# Fitting a nanobody to a strand edge and its acidic loop

How can a binder hold a surface that mixes greasy side chains with negative charges? Nonpolar groups gain from being covered, whereas carboxylates give up their water reluctantly unless offered a polar partner. This site poses that problem, with aromatic residues on strands lying beside glutamates on a loop and helices.

The target is a type I restriction enzyme R protein N-terminal domain-containing protein from Crocinitomicaceae, possibly just one domain of it. Every structure and binding outcome described here is computed, not measured.

Target sequence: MLTPLNFPKTALKLSKKGEEIYVWDVFRKKKLLLTPEEWVRQHILHFLVEHKEVPLPLIAAEYPIEVNKMVRRCDGVIFNREGKAIAIIECKAPKIKLNEAVLHQIAQYNFKLRVQWLILTNGLQTITAFVDQKSGAIQYFEEIPSYQEMTK

Starting nanobody: QVQLQESGGGLVQAGGSLRLSCTYSGQTFLISDIGWFRQAPGKERETVATIDWSDGGTQYADAVKGRFTISRDNAKDTVYLEMNSLKPEDTAVYYCASSRLIRPGRERYNWGQGTQVTVSS

Backbone model:
Amino acid sequence: MLTPLNFPKTALKLSKKGEEIYVWDVFRKKKLLLTPEEWVRQHILHFLVEHKEVPLPLIAAEYPIEVNKMVRRCDGVIFNREGKAIAIIECKAPKIKLNEAVLHQIAQYNFKLRVQWLILTNGLQTITAFVDQKSGAIQYFEEIPSYQEMTK
Amino acid sequence: QVQLQESGGGLVQAGGSLRLSCTYSGQTFLISDIGWFRQAPGKERETVATIDWSDGGTQYADAVKGRFTISRDNAKDTVYLEMNSLKPEDTAVYYCASSRLIRPGRERYNWGQGTQVTVSS
């Protein structure tokens, strides 16, 4: 069942095969099974492009980031124009509650991956953090910043 | 949202002392700064003292430096303002307020209801 989310509506290309719903993923250029988590991922990534001015070519879905032999497949990644990852997006299904402990855990991975911004969402609640790359200190924001704000 | 509740105001003679308390609750991880502001009758609200939420750094208005002390007790979810050597010009409604970051360079404040401090000569 597709839960209504707290993101603006976006024009997803859906198709049905039997009882399964598929979505055309413009980021990975393929059809994907529309799971509850994929539903959230599609909404946040389209929101970033459509409402936060993230250029489509600078956002990737399910992208591996490697630093010092540590590899993490991230639900989404935003790059600056030099090709450096500047934000990691982590998606949870809408039924999964978000809390500060989960956010702290993921922010520690961002610090190790040398990525400044974290956006954690279950489609109903979204938490945004900036991780100081020198100290690891975390600053929380109520809203998702624009692409320009993330690159400053 | 963060909820704030002030207490500890009252009437005190000049030279006296008073401690204000501000209990906070809710989404406290969003707090960027927390502190005390005051508004005397016919005047604009002004900053008294603030604490940086992340590193505990304090800032004071010039008019209260050396007389007022702001502190935070995490175990009680409370911020205090110790006011010493009170003067009649300290008479005001004192507000607890916290800021939160909306986006880089954009802040919003949540305000308590205020507590009256009156300093008689």

Numbering runs sequentially along each chain, without an antibody numbering scheme. CDR1, CDR2 and CDR3 are the nanobody's variable loops. All mutations are in the binder, and each trial modifies the current lead, initially the starting nanobody.

## CDR1 and CDR3 along the strand edge

What happens when Leu30Ile in CDR1 is paired with Pro104Gly in CDR3?

Result: The variant is predicted to bind far worse, and no reliable pose emerges. Leu30 only grazes the target in the lead, but Pro104 nestles against the target's Trp117, Phe141, Pro145 and Glu149. Glycine removes that ring and loosens the backbone, a plausible cost, although the pairing prevents assigning blame.

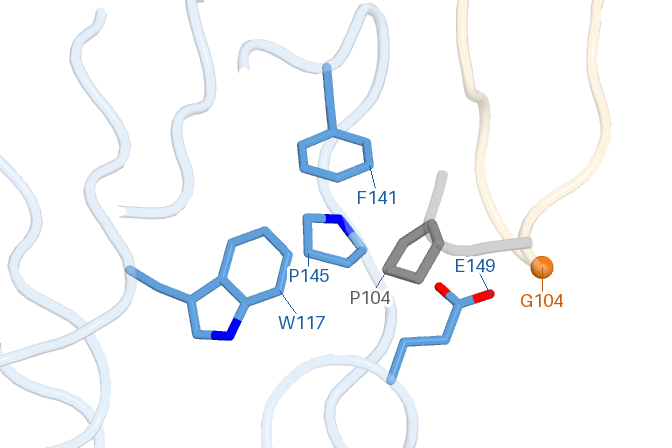
Pro104Gly laid onto the earlier pose by target Trp117, Phe141, Pro145 and Glu149, with the old side chain gray, the new orange and target residues blue. Only one of the repeated predictions is pictured each time, with dashes for its possible hydrogen bonds; some don't hold up in repeat predictions, and the text doesn't count them.

How do two acids fare, Phe29Asp in CDR1 and Arg103Glu in CDR3?

Result: They are predicted to destabilize the complex greatly, leaving its geometry uncertain. In the lead, Phe29 rests on the target's Glu100 and Tyr140, while Arg103 forms salt bridges with its Glu143 and Glu149. Both mutations would put negative charge beside glutamate, so repulsion is a likely explanation.

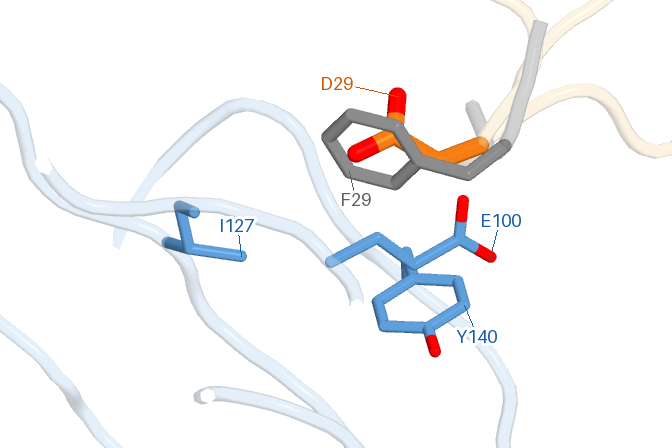
Phe29Asp laid onto the earlier pose near target Glu100, Ile127 and Tyr140.

What about Leu30Asp together with Leu101Tyr in CDR3?

Result: This pair is far inferior by the score and cannot be placed with confidence. The original Leu101 lies against the target's Gln139 and Phe141, and its backbone hydrogen-bonds to that of Glu142. Tyrosine may crowd this arrangement, or Asp30 may repel the same glutamate.

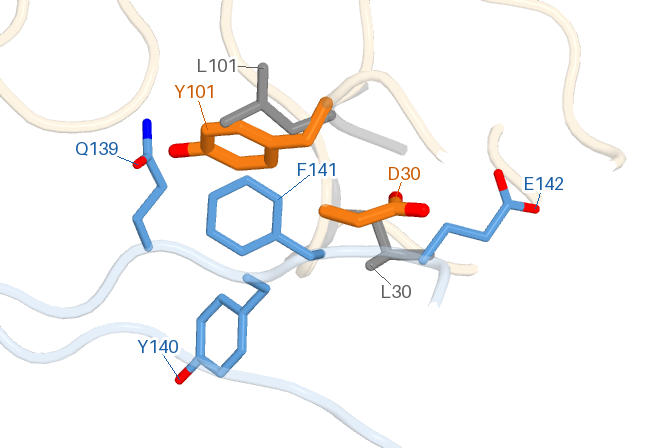
Leu101Tyr and Leu30Asp laid onto the earlier pose beside target Gln139, Tyr140, Phe141 and Glu142.

What follows from Ile102Met and Arg103Tyr, neighbors in CDR3?

Result: Predicted binding is far worse, with no dependable pose. In the lead, Ile102 touches the target's Glu142 and Glu143 and shares a backbone hydrogen bond with the latter. Methionine is more flexible than isoleucine, and tyrosine lacks the charge behind Arg103's salt bridges, so either could contribute.

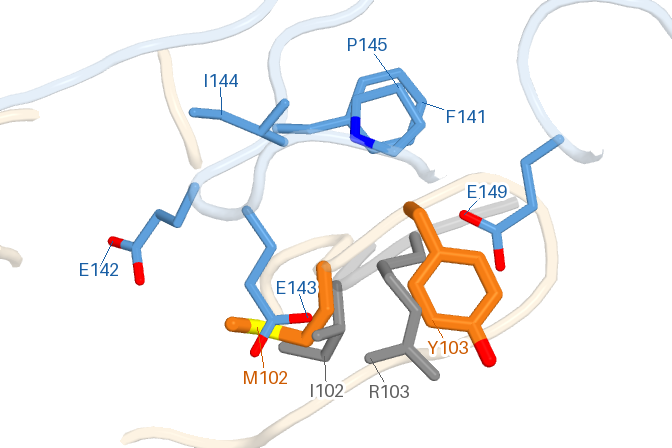
Ile102Met and Arg103Tyr near target Glu142, Glu143, Pro145 and Glu149.

## Around the target's Tyr140 and Phe141

How does the design respond to Phe29Leu with Asp52Arg in CDR2?

Result: It is predicted to bind better, and both mutations enter the current lead. Leu29 keeps phenylalanine's contacts with the target's Glu100 and Tyr140 and adds the target's Leu103. Binder Leu30 also settles more firmly against Tyr140 and Glu142, so the smaller residue may let CDR1 seat better. Position 52 has no persistent contact before or after, but an indirect contribution remains possible.

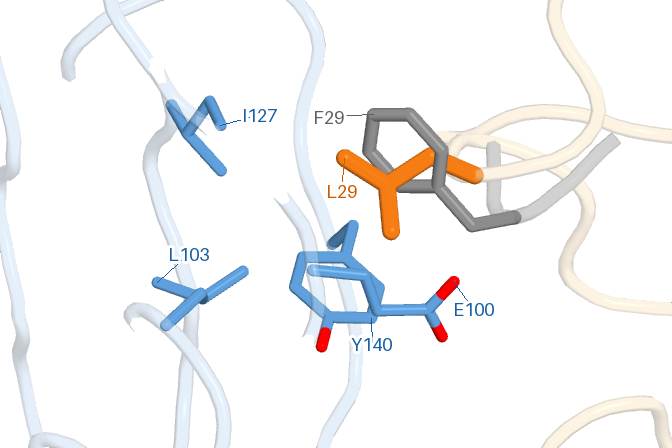
Phe29Leu among target Glu100, Leu103, Ile127 and Tyr140.

What does Leu30Gly do alongside Ser54Phe in CDR2?

Result: The combination is inferior by the score. Leu30 covers the target's Tyr140, Phe141 and Glu142, whereas glycine merely brushes Tyr140. Position 54 trades a faint touch on target Ile138 for packing against Ala137. CDR3 changes too: Arg108 replaces Arg100 as the salt-bridge partner of target Glu142, and Ile102 and Pro104 each lose some packing. The new contacts apparently fail to repay these losses.

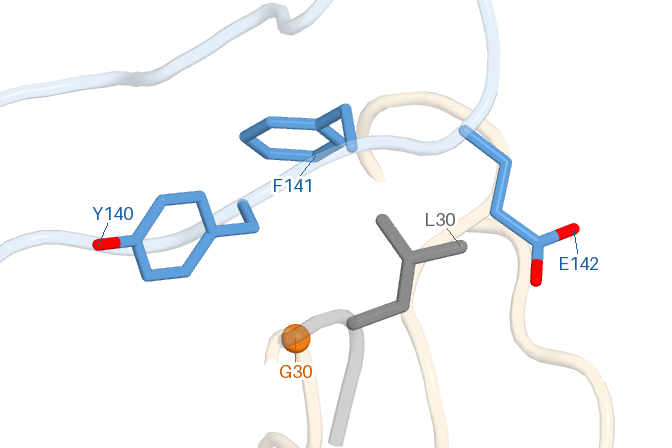
Leu30Gly beside target Tyr140, Phe141 and Glu142.

Where do Leu30Tyr and Pro104Val take the design?

Result: They are predicted to destabilize the complex. Tyr30 touches the same target residues as leucine. Val104 keeps the target's Trp117, Phe141 and Glu149 but misses Pro145, and binder Arg103 loses its salt bridge to Glu143. Proline may help shape the loop for its neighbor, though tyrosine's share is unknown.

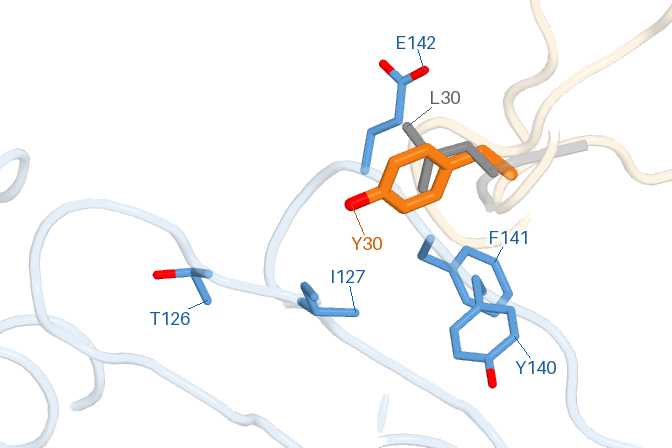
Leu30Tyr near target Thr126, Ile127, Tyr140, Phe141 and Glu142.

What changes when Leu29Ile and Leu30Ile exchange both CDR1 leucines for their isomer?

Result: The variant is predicted to bind worse. Ile29 preserves its predecessor's contacts, but Ile30 withdraws from the target's Phe141 and Glu142 and only skims Tyr140. Binder Pro104 also loses target Pro145. Isoleucine branches closer to the backbone, which may suit position 30 poorly despite its similar hydrophobicity.

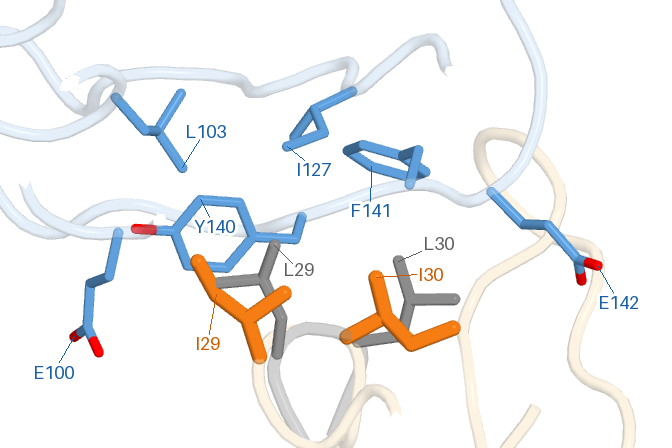
Leu29Ile and Leu30Ile near target Glu100, Leu103, Tyr140, Phe141 and Glu142.

## CDR3 and the acidic loop

What is the effect of Pro104Trp alone?

Result: Predicted binding is far worse, and the model finds no convincing pose. Here the loss belongs to a single mutation. The target's Trp117 and Phe141 might seem inviting to another aromatic ring, but tryptophan probably overfills the space that proline occupies, and it gives up proline's backbone restraint.

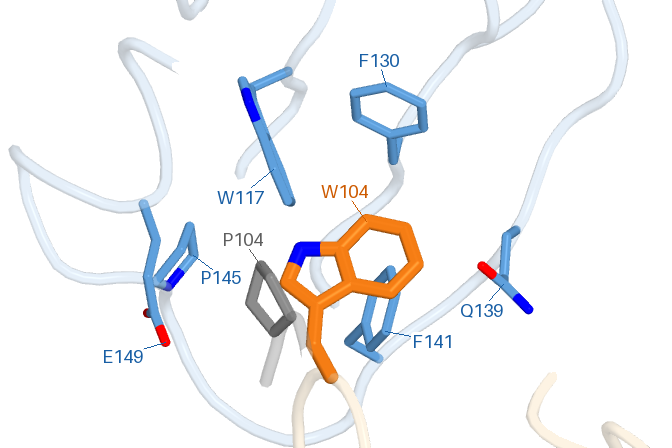
Pro104Trp among target Trp117, Phe130, Phe141, Pro145 and Glu149.

How do Trp53Ser in CDR2 and Ile102Val in CDR3 compare with the current lead?

Result: They are superior by the score, and both are carried forward. Val102 retains the backbone hydrogen bond and packing with target Glu143 while giving up packing on Glu142. Neither residue at position 53 holds a lasting contact. The contacts do not explain the gain, and neither mutation can be credited separately.

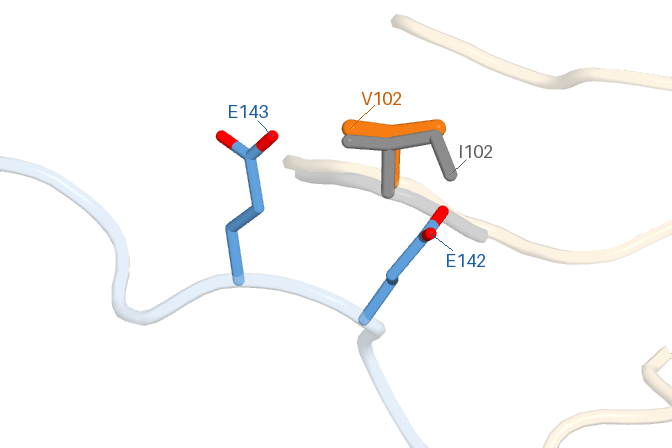
Ile102Val next to target Glu142 and Glu143.

What comes of Arg106Asp, a charge reversal in CDR3?

Result: It is predicted to stabilize the complex and joins the current lead. Neither side chain touches the target consistently, so direct contacts offer no explanation. An effect on the loop's conformation is conceivable. Simple charge matching would not have suggested adding an acid against this glutamate-rich site.

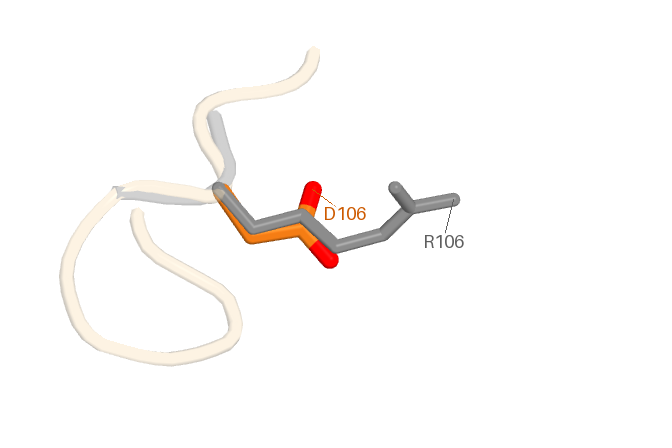
Arg106Asp, with no target residue close enough to be drawn.

What if Leu101Val shrinks one side chain while Val102Tyr enlarges the next?

Result: The design is far inferior by the score. Both backbone hydrogen bonds survive, and Tyr102 adds packing on target Glu142. However, Val101 keeps Phe141 without reaching target Gln139, which now hydrogen-bonds to binder Ser32. Binder Leu30 loses Tyr140, and Pro104 loses Pro145. Backbone pairing seems insufficient when the surrounding side chains fit less well.

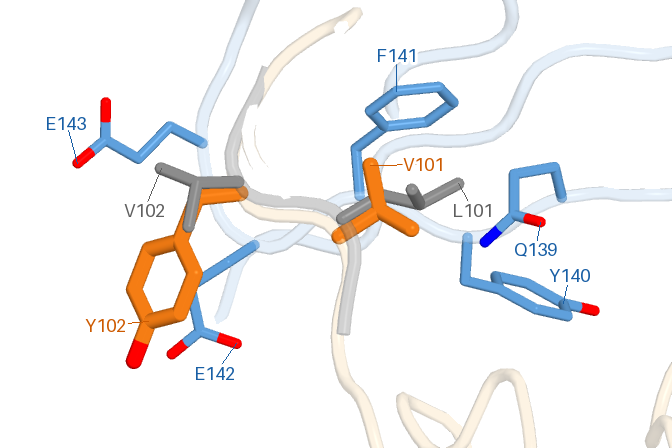
Leu101Val and Val102Tyr along target Gln139, Tyr140, Phe141, Glu142 and Glu143.

## CDR1 and CDR2 on the flanks

How does Leu29Ile behave when its partner is Ser54Gln?

Result: The variant is predicted to bind about as well, and the current lead stays. Leu29 now touches the target's Glu100, Ile127 and Tyr140, and isoleucine loses only Ile127. Gln54 leans on target Ala137, which serine scarcely reaches. Both changes may be tolerated, or their effects may cancel.

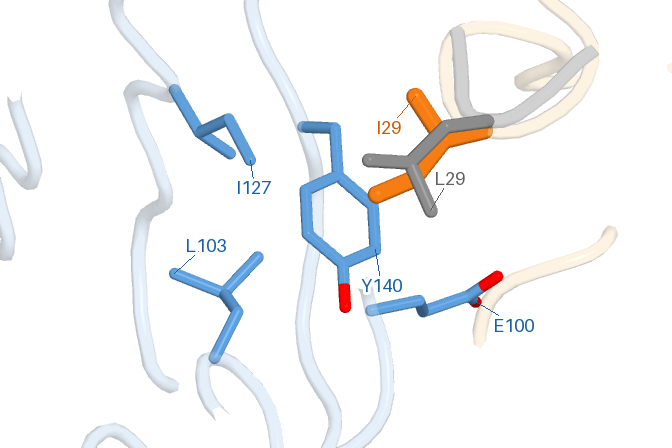
Leu29Ile facing target Glu100, Leu103, Ile127 and Tyr140.

And with rings at those positions, Leu29His and Ser54Trp?

Result: By the score, this design is inferior. His29 retains only the target's Tyr140, losing Glu100 and Ile127, while Trp54 gains contact with Ala137 and Gln139. Polar histidine may suit this partly hydrophobic patch less than leucine does, but tryptophan could also carry a cost.

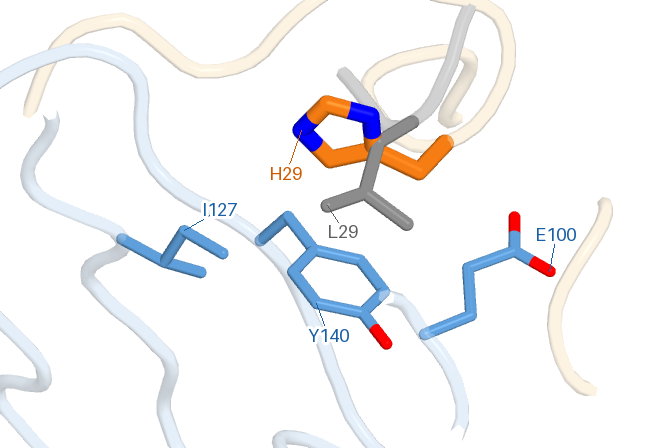
Leu29His near target Glu100, Ile127 and Tyr140.

## The target's glutamates and their surroundings

What happens with Leu101Val and Arg103His?

Result: The pair is predicted to destabilize the complex. Val101 again keeps its backbone hydrogen bond and target Phe141, while Gln139 passes to binder Ser32. His103 offers a hydrogen bond to target Glu149 in place of arginine's salt bridges to Glu143 and Glu149. Shorter and usually neutral, histidine is probably a weaker partner for these acids.

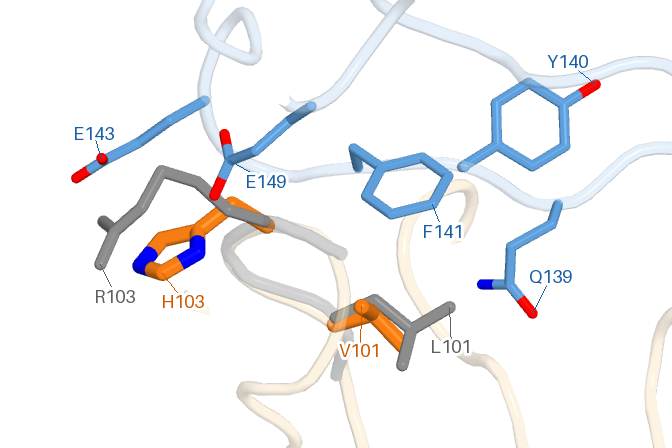
Leu101Val and Arg103His beside target Gln139, Phe141, Glu143 and Glu149.

How do Ser54Asp and Arg100Gln, in CDR2 and CDR3, affect the design?

Result: It is predicted to bind far worse. Asp54, like serine, stays at the fringe near the target's Ala137 and Ile138, also brushing Gln139. Gln100 loses the salt bridge to target Glu142 and hardly meets it. Binder Arg108 takes over that pairing, so the position supplying the charge may matter, although the added aspartate could also hurt.

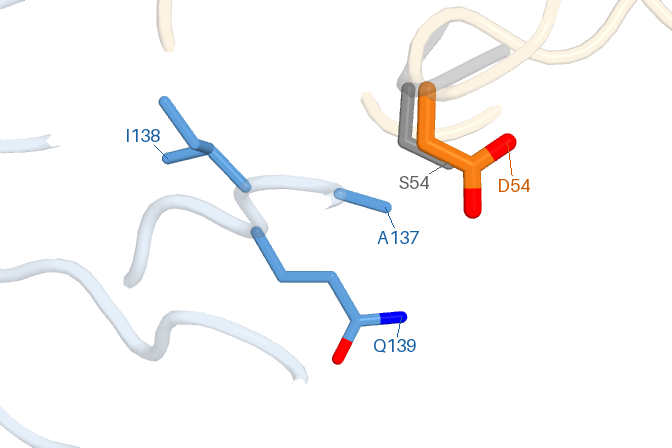
Ser54Asp near target Ala137, Ile138 and Gln139.

What do Val102Met and Pro104Asn produce?

Result: They are predicted to destabilize the complex severely, and no trustworthy pose remains. Methionine replaces the compact valine beside target Glu143, and asparagine would bring a polar amide to the aromatic surface of Trp117 and Phe141. The outcome fits a preference for proline at 104, without isolating it.

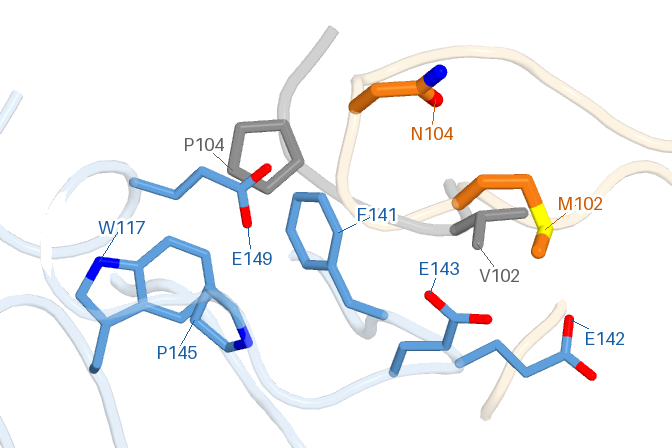
Pro104Asn and Val102Met near target Trp117, Phe141, Glu142, Glu143, Pro145 and Glu149.

How does a pair of tyrosines, Leu30Tyr and Arg103Tyr, perform?

Result: Predicted binding is worse. Tyr30 preserves leucine's contacts and adds a hydrogen bond to the backbone of target Thr126. Tyr103 lies against the target's Glu143 and Glu149 but cannot form salt bridges. Lost charge pairing plausibly outweighs the new bond.

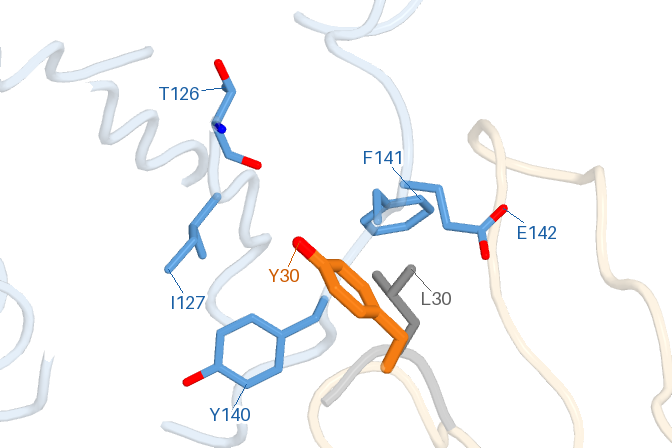
Leu30Tyr beside target Thr126, Ile127, Tyr140, Phe141 and Glu142.

## What this target wants from a binder

The best design overall carries Phe29Leu, Asp52Arg, Trp53Ser, Ile102Val and Arg106Asp. It is predicted to bind far better than the starting nanobody, with moderate confidence in the modelled interface.

Final nanobody: QVQLQESGGGLVQAGGSLRLSCTYSGQTLLISDIGWFRQAPGKERETVATIRSSDGGTQYADAVKGRFTISRDNAKDTVYLEMNSLKPEDTAVYYCASSRLVRPGDERYNWGQGTQVTVSS

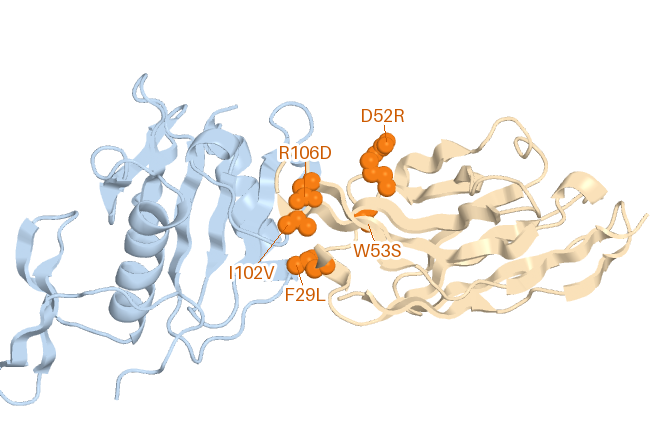
The whole final complex, with the target pale blue, the binder pale orange and side chains that differ from the start shown as orange spheres.

The predictions favor a CDR3 whose backbone at positions 101 and 102 pairs with the target's Glu142 and Glu143. Around that pairing, they favor leucine at 101 against the target's Gln139 and Phe141, compact valine at 102, and proline at 104 against its Trp117, Phe141 and Pro145. Arginines at 100 and 103 supply positive charge, the former for target Glu142 and the latter for Glu143 and Glu149.

In CDR1, the predictions favor leucines at 29 and 30 around the target's Tyr140, with isoleucine apparently tolerable at 29. Binder Arg52, Ser53 and Asp106 lack steady contacts, and only Asp106 shows a predicted benefit on its own.

The clearest thing to avoid is tryptophan at 104. Evidence from paired mutations also argues against other replacements of that proline, removing either interface arginine, acids at 29 or 30, other departures from leucine at 30 or 101, and larger residues at 102. Added contact at position 54 brings no predicted gain in the combinations tried.